# Antibody variants against the BRCT domain of Ureaplasma parvum DNA ligase

The surface this antibody Fv covered on the BRCT domain of DNA ligase from Ureaplasma parvum serovar 3 had two main parts: a helical face, with aliphatic and aromatic side chains among charged ones, and a C-terminal loop ending in a phenylalanine. Nothing was measured at the bench; the structures and all effects on binding were computed.

Target sequence: NIIDEYKNKTFVITGSFSISRDEIKTILEKYYHAKVKNSVSKKTDYVLVGTEAGTKLEKAKLLGVKIIENEFWKKDNNF

Starting Fv: VH: QVQLQESGPGLVKPSQTLSLTCSFSGFSINTPGSKSGWIRQPSGKGLEWLAHITGDGDTYYNPSLKSRLTISKDTSKNQVSLKITSVTAADTAVYFCAHKTASGLGPTYWGQGTLVTVSS VL: DIQMTQSTSSLSASVGDRVTITCRASQSIIFLLNWYQQKPGKAVKLLIYYVEFLQSGVPSRFSGSGSGTDYTLTISSLQQEDFATYFCQQPTRNPWTFGQGTKLEIK

Backbone model:
């Protein structure tokens, strides 16, 4: 269950997406019950990466933080 | 300037194949991540999703109707077509074409619909 | 299939009224719920996506809320152009399913 996977997990958002960062933050915090931070650290669980991602992606790679490169909330389970 | 225009037969006899075409203007149906397809509404009833085809050409069908449905697209004409075989009176409905943009979460653009009546 | 139920098929209201339309999913959906407006002779319009986000060009008097199985569409001050049929829709699982609609009529 993806909601259980992300509950109480810490996310950092970088790059551009099809919806605004405020909308992504609302999705993560309100509906997934996750935490969104501005900076990547070793305590960051995931970095959500859009197009043209900047230095936060490089820091995630250096720290071994798990990277998510898609808009997982838009995934249709069967199509 | 976006337009979706359904074209269909109006009247079809039972057991025949119903063919529908939707012409799209103002955007390409081939955009990766987009979906174009068909939704129908029997008189006085709710909406029923039938099928869609993605910008990449993948096809998806309502499982309850899958054996009777075929969706295809004509990339050069920017058109999507649906065939429904072995029609019965239960297939009488207004048929809408619709398009979900790559960024959208559901069909953003809809045609005005075309009525198809199945009657002997 | 995830069944979407709009318990009210028809609702009468006057211009200026606050109107609430409900939608229930047969199992929990993850906030992937859309609302649409249908008027006779016109294309169906997407109003709200992801439960609460307004589609571009939709007036701010429209709002959405809910989670789990229970969702609402609210029109804070009804205008003459708002008389229409409203559908909820889940795009989470195949098949996409819609509520049967709530027709908003002039009182």
């Amino acid at each position: 269950n993806i909601i259980d996977e992300y509950k109480n997990k810490t996310f950092v958002i970088t790059g551009s997406f099809s919806i605004s960062r405020d909308e992504i933050k609302t999705i993560l915090e309100k509906y997934y019950h996750a935490k969104v931070k501005n900076s990547v650290s070793k305590k960051t669980d995931y970095v959500l990466v859009g197009t043209e991602a900047g230095t936060k992606l490089e820091k995630a790679k250096l720290l071994g933080v798990k990277i998510i490169e898609n808009e997982f909330w838009k995934k249709d389970n069967n199509f | 300037q976006v337009q979706l225009q359904e074209s269909g037969p109006g009247l079809v006899k039972p057991s025949q194949t119903l063919s529908l075409t939707c012409s799209f203007s103002g955007f390409s149906i081939n955009t990766p991540g987009s979906k174009s397809g068909w939704i129908r509404q029997p008189s006085g009833k709710g909406l029923e999703w039938l099928a869609h085809i993605t910008g990449d050409g993948d096809t998806y069908y309502n499982p309850s109707l899958k054996s009777r449905l075929t969706i295809s697209k004509d990339t050069s004409k920017n058109q999507v077509s649906l065939k429904i075989t072995s029609v019965t009176a239960a297939d009488t409905a207004v048929y809408f074409c619709a398009h979900k943009t790559a960024s959208g979460l559901g069909p953003t653009y809809w045609g005005q619909g075309t009525l198809v009546t199945v009657s002997s | 299939d995830i069944q979407m139920t709009q318990s009210t098929s028809s609702l009468s209201a006057s211009v200026g009224d606050r109107v609430t339309i409900t939608c229930r999913a047969s199992q929990s959906i993850i906030f992937l719920l859309n609302w649409y407006q249908q008027k006779p002779g016109k294309a169906v319009k997407l109003l709200i996506y992801y439960v609460e986000f307004l589609q571009s060009g939709v007036p701010s008097r429209f709002s959405g809320s809910g989670s789990g199985t229970d969702y609402t569409l609210t029109i804070s001050s009804l205008q003459q152009e708002d008389f229409a049929t409203y559908f909820c829709q889940q795009p989470t699982r195949n098949p996409w399913t819609f509520g049967q609609g709530t027709k908003l009529e002039i009182k």

Numbering is sequential along each chain and follows no antibody scheme. At the start, CDR-L1 and CDR-L2 lay across the target helices around E23, I27, K30 and Y31, while residues from both antibody chains surrounded target F79. Each candidate was made from, and compared with, the best design up to that point, called the parent.

1. Light-chain F53R replaced a CDR-L2 phenylalanine that rested against target E23 and T26. Predicted affinity decreased. The complex could not be modelled with confidence, so the arginine had no contacts to inspect. Although it might have paired with E23, a flexible, charged side chain was probably a poor substitute for a flat ring on this helix.

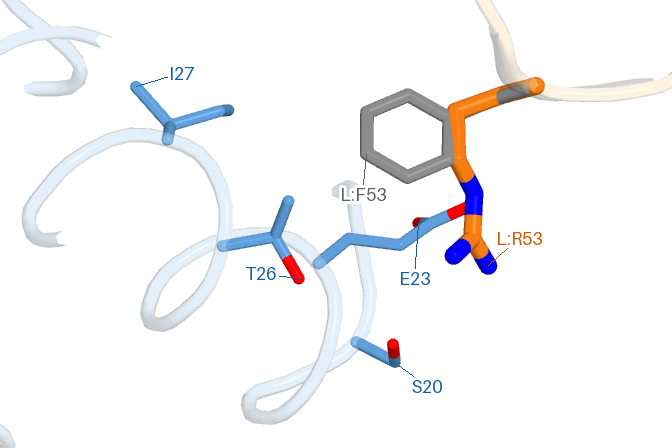
Light-chain F53R laid onto the parent's pose, with the old side chain in gray, the new one in orange and target S20, E23, T26 and I27 in blue. Dashes in these pictures mark polar contacts in a single prediction; only those that persist from model to model count as bonds in the text.

2. Light-chain F53M exchanged the same ring, over target E23 and T26, for methionine. This candidate scored below the parent and also lacked a reliable pose. Since methionine is nonpolar, the result suggested that hydrophobicity alone was insufficient and that the shape of phenylalanine mattered.

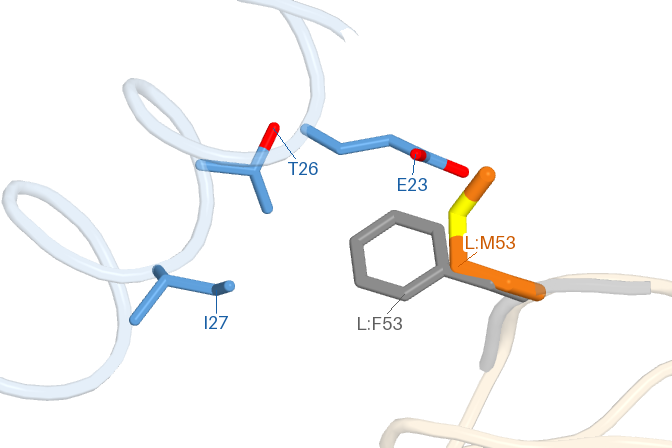
Light-chain F53M superposed on the parent's pose, beside target E23, T26 and I27.

3. Light-chain Y49I altered the framework tyrosine just before CDR-L2, which hydrogen-bonded to target E23. The substitution was predicted to impair binding. No dependable binding geometry emerged, but the isoleucine side chain cannot donate a hydrogen bond, so leaving the glutamate without that partner was a plausible cost.

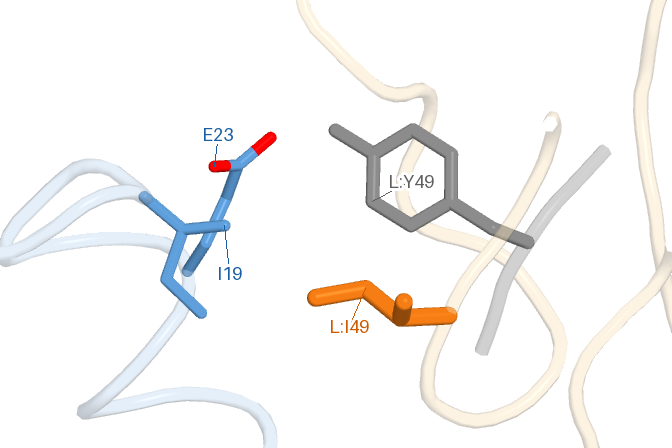
Light-chain Y49I with target I19 and E23.

4. Light-chain E52L put leucine in place of a CDR-L2 glutamate that formed a salt bridge with target K30 and a hydrogen bond with target Y31. The candidate was expected to be a weaker binder. Its placement on the target was uncertain, though the likely problem was that leucine can make neither polar interaction.

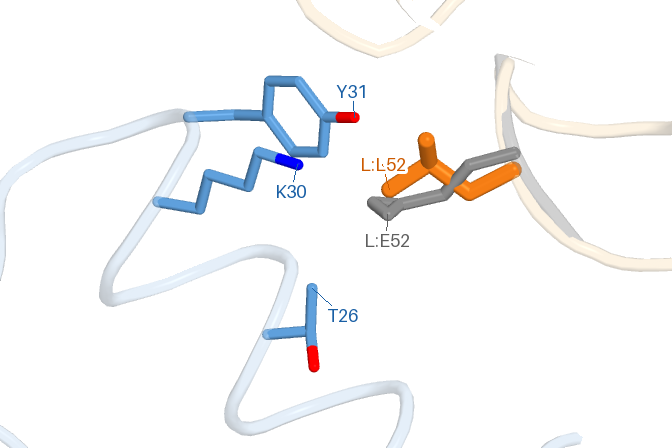
Light-chain E52L laid onto the parent's pose, near target T26, K30 and Y31.

5. Light-chain F31E changed a CDR-L1 phenylalanine nestled among target I27, Y31, Y32 and W73. It was predicted to be deleterious, and no trustworthy pose was obtained. A carboxylate in that largely nonpolar patch would presumably give up its water with little in return.

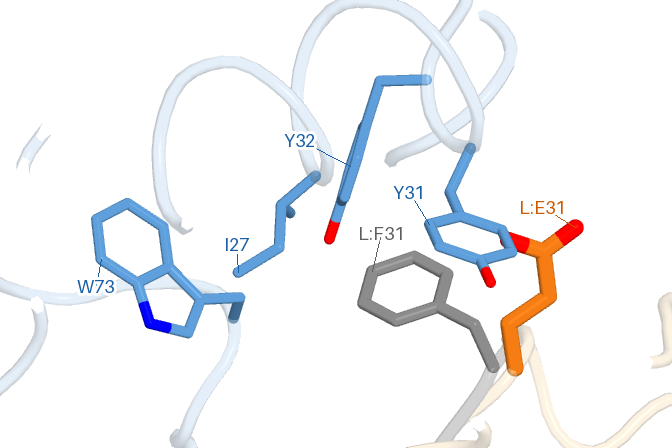
Light-chain F31E superposed on the parent's pose, with target I27, Y31, Y32 and W73.

6. Light-chain W96R replaced the CDR-L3 tryptophan that lay against target F79. The substitution was predicted to be neutral, and the parent was kept. In a shifted pose, the arginine hydrogen-bonded to the backbone of target D76, and heavy-chain K100 and light-chain Q89 reached F79, while heavy-chain L105 left target K74. Gains and losses seemed to cancel, implying that the indole was dispensable.

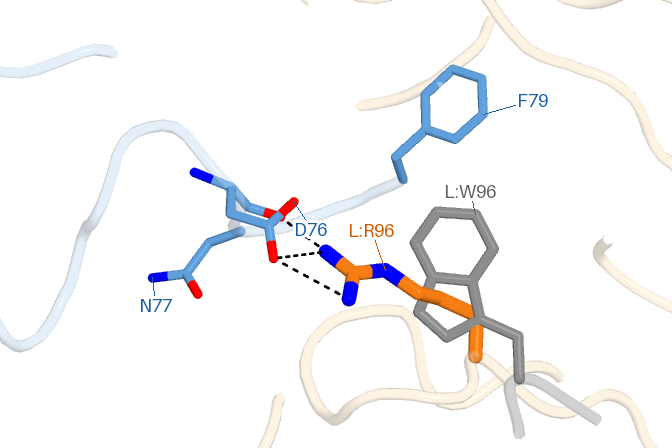
Light-chain W96R with target D76, N77 and F79.

7. Light-chain Y50N shortened a CDR-L2 tyrosine that contacted target I27 and W73 and hydrogen-bonded to the W73 backbone. Predicted affinity fell, and the binding mode was left unresolved. Asparagine was probably too short and polar to span the helix and the loop as the tyrosine had.

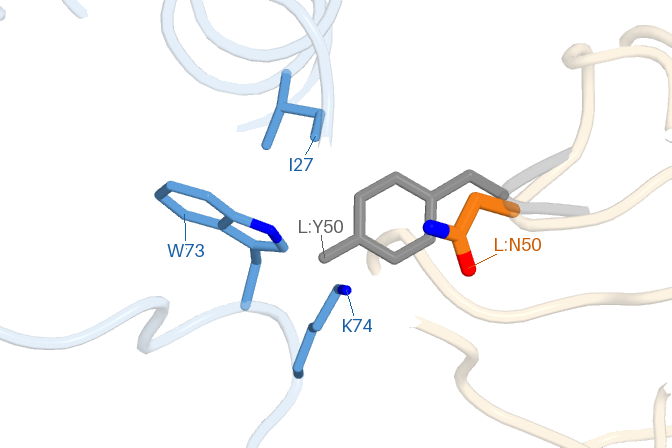
Light-chain Y50N laid onto the parent's pose, beside target I27, W73 and K74.

8. Light-chain T92Y enlarged a CDR-L3 threonine that only grazed target D76. Predicted affinity increased greatly, and this candidate became the parent. The tyrosine lay against target K75, and its backbone hydrogen-bonded to target N77. Elsewhere, light-chain E52 gained packing against target Y31, and light-chain Y50 lost its bond to the target W73 backbone. The ring likely helped by covering the lysine's aliphatic stem, beyond the reach of threonine.

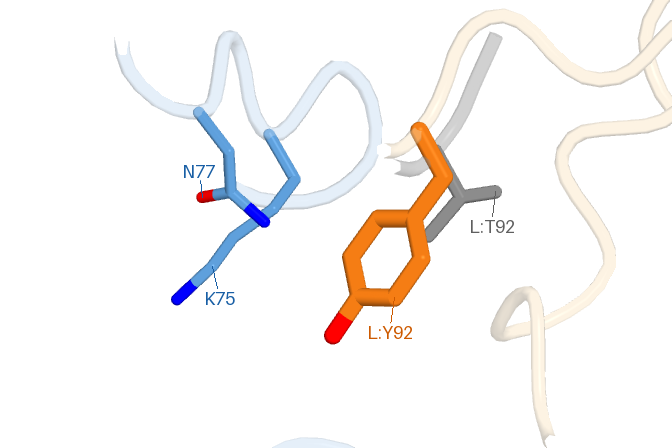
Light-chain T92Y with target K75 and N77.

9. Light-chain F31M replaced the CDR-L1 phenylalanine, which in this parent touched target I3 and Y31. The candidate scored below the parent. Methionine met the same residues, so the contacts did not explain the drop. Taken with F31E, it suggested a preference for a rigid aromatic ring.

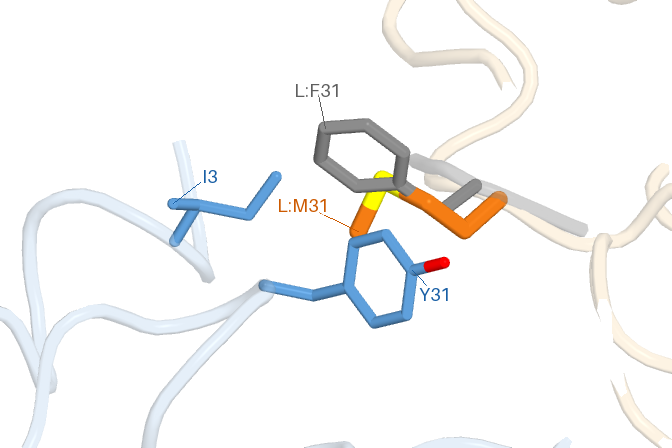
Light-chain F31M with target I3 and Y31.

10. Light-chain L32I moved the branch point of a CDR-L1 side chain in faint contact with target W73, K74 and K75. Predicted affinity was essentially unchanged, and the substitution was not carried forward. Isoleucine settled against W73 and light-chain F31 reached target Y32, but light-chain Y50 lost target Y31, apparently an even trade.

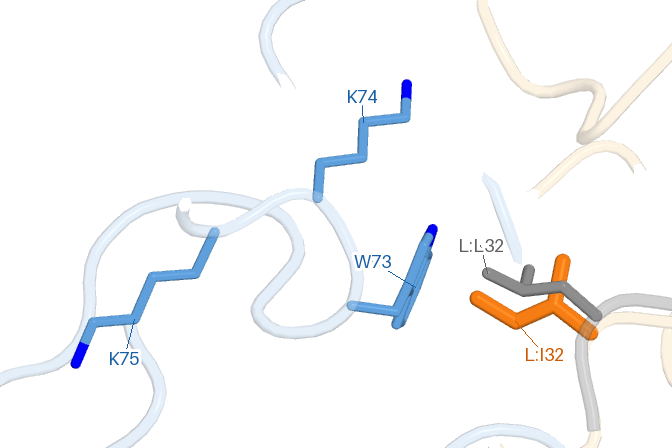
Light-chain L32I with target W73, K74 and K75.

11. Light-chain R93S trimmed a CDR-L3 arginine that just brushed target N77 and F79. It was predicted to improve binding and joined T92Y in the parent. Serine made no persistent target contact, but the pose moved: heavy-chain K35 now lay against target N77 and N78, and heavy-chain I39 met target F79, which left heavy-chain Y60 and light-chain N94. The benefit may have been indirect, with less bulk or charge letting the target's tail reseat.

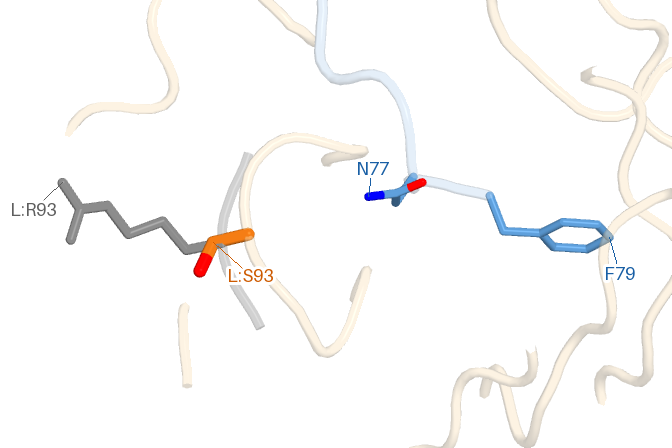
Light-chain R93S with target N77 and F79.

12. Light-chain E52L was made in this new parent, where the glutamate paired with target K30 and both hydrogen-bonded to and leaned on target Y31. The candidate scored far below the parent. Leucine still touched both residues but made neither polar bond, and the pose shifted, separating heavy-chain I39 from target F79. With the same substitution unfavorable in two backgrounds, packing seemed unable to stand in for the carboxylate.

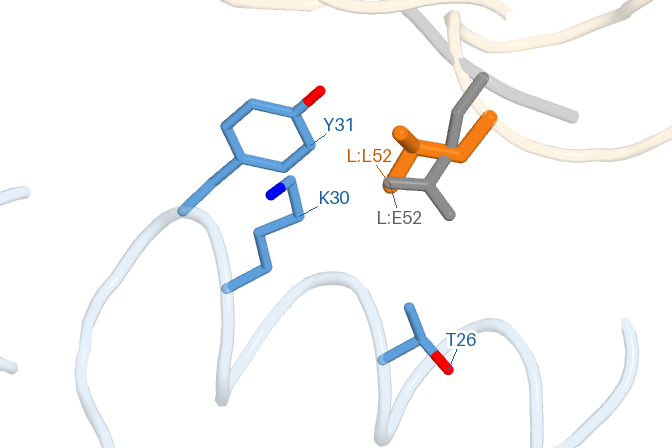
Light-chain E52L with target T26, K30 and Y31.

13. Light-chain P91E replaced a CDR-L3 proline that sat against target N78 and hydrogen-bonded to it through its own backbone. The substitution was predicted to be deleterious. Glutamate found no lasting partner on the target, and the tail moved, losing its packing with heavy-chain I39 and bringing N78 against heavy-chain Y60. Proline's constrained backbone may have held CDR-L3 in a shape suited to the tail.

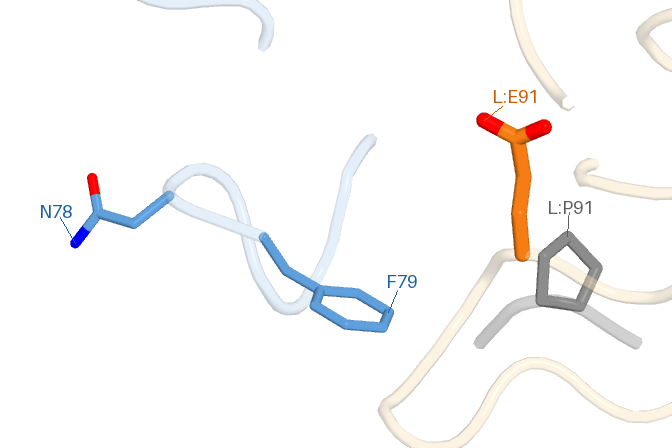
Light-chain P91E with target N78 and F79.

14. Heavy-chain L105V took one carbon from a CDR-H3 leucine that contacted target I19 and K74. The result was expected to be a weaker binder. Valine scarcely reached K74 and no longer met I19, and the pose shifted. The extra length of leucine was probably needed to touch both target loops.

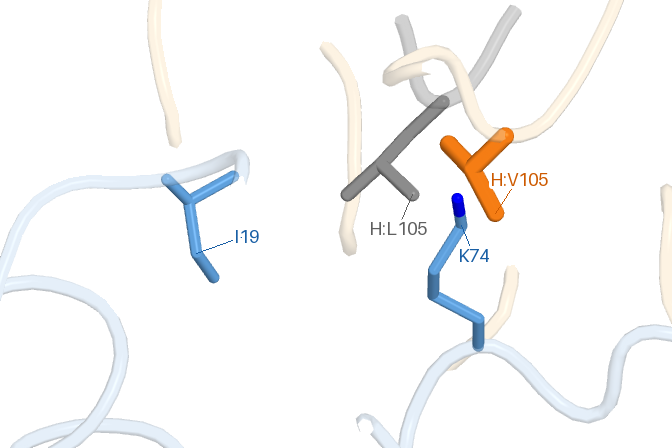
Heavy-chain L105V with target I19 and K74.

15. Light-chain F53W enlarged the CDR-L2 ring, which by now covered target E23, T26 and I27. Predicted affinity decreased sharply, and the Fv could not be placed reliably. The indole may have been too large for this spot on the helix. Together with the arginine and methionine results, this pointed to a close fit for phenylalanine.

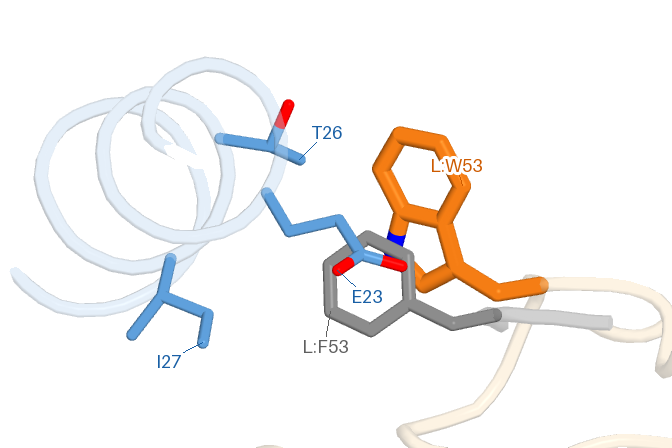
Light-chain F53W superposed on the parent's pose, near target E23, T26 and I27.

16. Light-chain W96V put valine in place of the CDR-L3 tryptophan, here in contact with target N77, N78 and F79. The candidate scored above the parent and replaced it. Valine kept N78 and F79, and N78 gained packing with heavy-chain H52 and hydrogen bonds with light-chain N94 and the light-chain Y92 backbone. Some contacts were lost, including that of heavy-chain L105 with target I19. A small nonpolar side chain probably left the tail more room, which the long arginine, tried in an earlier parent, may not have done.

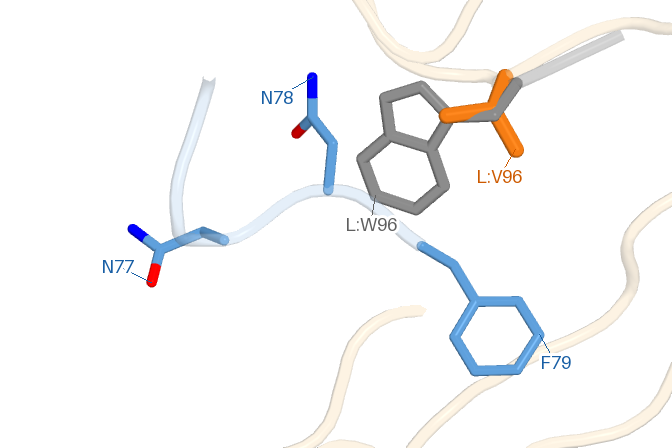
Light-chain W96V with target N77, N78 and F79.

The best design overall carried light-chain T92Y+R93S+W96V. It was predicted to bind far more strongly than the starting Fv, and its interface was modelled with confidence.

Final Fv: VH: QVQLQESGPGLVKPSQTLSLTCSFSGFSINTPGSKSGWIRQPSGKGLEWLAHITGDGDTYYNPSLKSRLTISKDTSKNQVSLKITSVTAADTAVYFCAHKTASGLGPTYWGQGTLVTVSS VL: DIQMTQSTSSLSASVGDRVTITCRASQSIIFLLNWYQQKPGKAVKLLIYYVEFLQSGVPSRFSGSGSGTDYTLTISSLQQEDFATYFCQQPYSNPVTFGQGTKLEIK

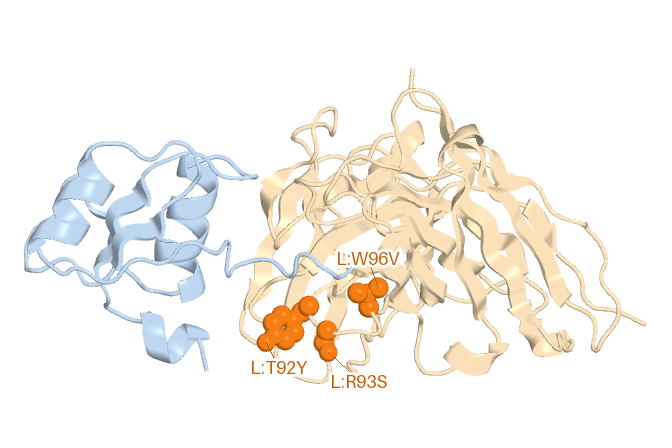
The whole final complex, with the target in pale blue, the binder in pale orange and the side chains of light-chain T92Y+R93S+W96V as orange spheres.

On the helical face, the predictions favored keeping the light-chain aromatics: F31 against target I3 and Y31, Y50 across target I27 and W73, and F53 over target E23, T26 and I27. They also favored polar partners for the helix's charges, with light-chain Y49 bonded to target E23 and light-chain E52 to target K30 and Y31. Changes to avoid were stripping those polar groups, swapping the rings for charged, short or flexible side chains, and enlarging F53.

Along the target's C-terminal loop, the predictions favored tyrosine at light-chain 92 against target K75, proline at light-chain 91, and leucine over valine at heavy-chain 105 beside target K74. They preferred small side chains at light-chain 93 and 96, serine and valine respectively, where bulk seemed best avoided. In that arrangement, CDR-L3 hydrogen-bonded to target N78, and the terminal F79 sat in a pocket lined by residues including heavy-chain I39, W49, H52, A98 and P107 and light-chain V96.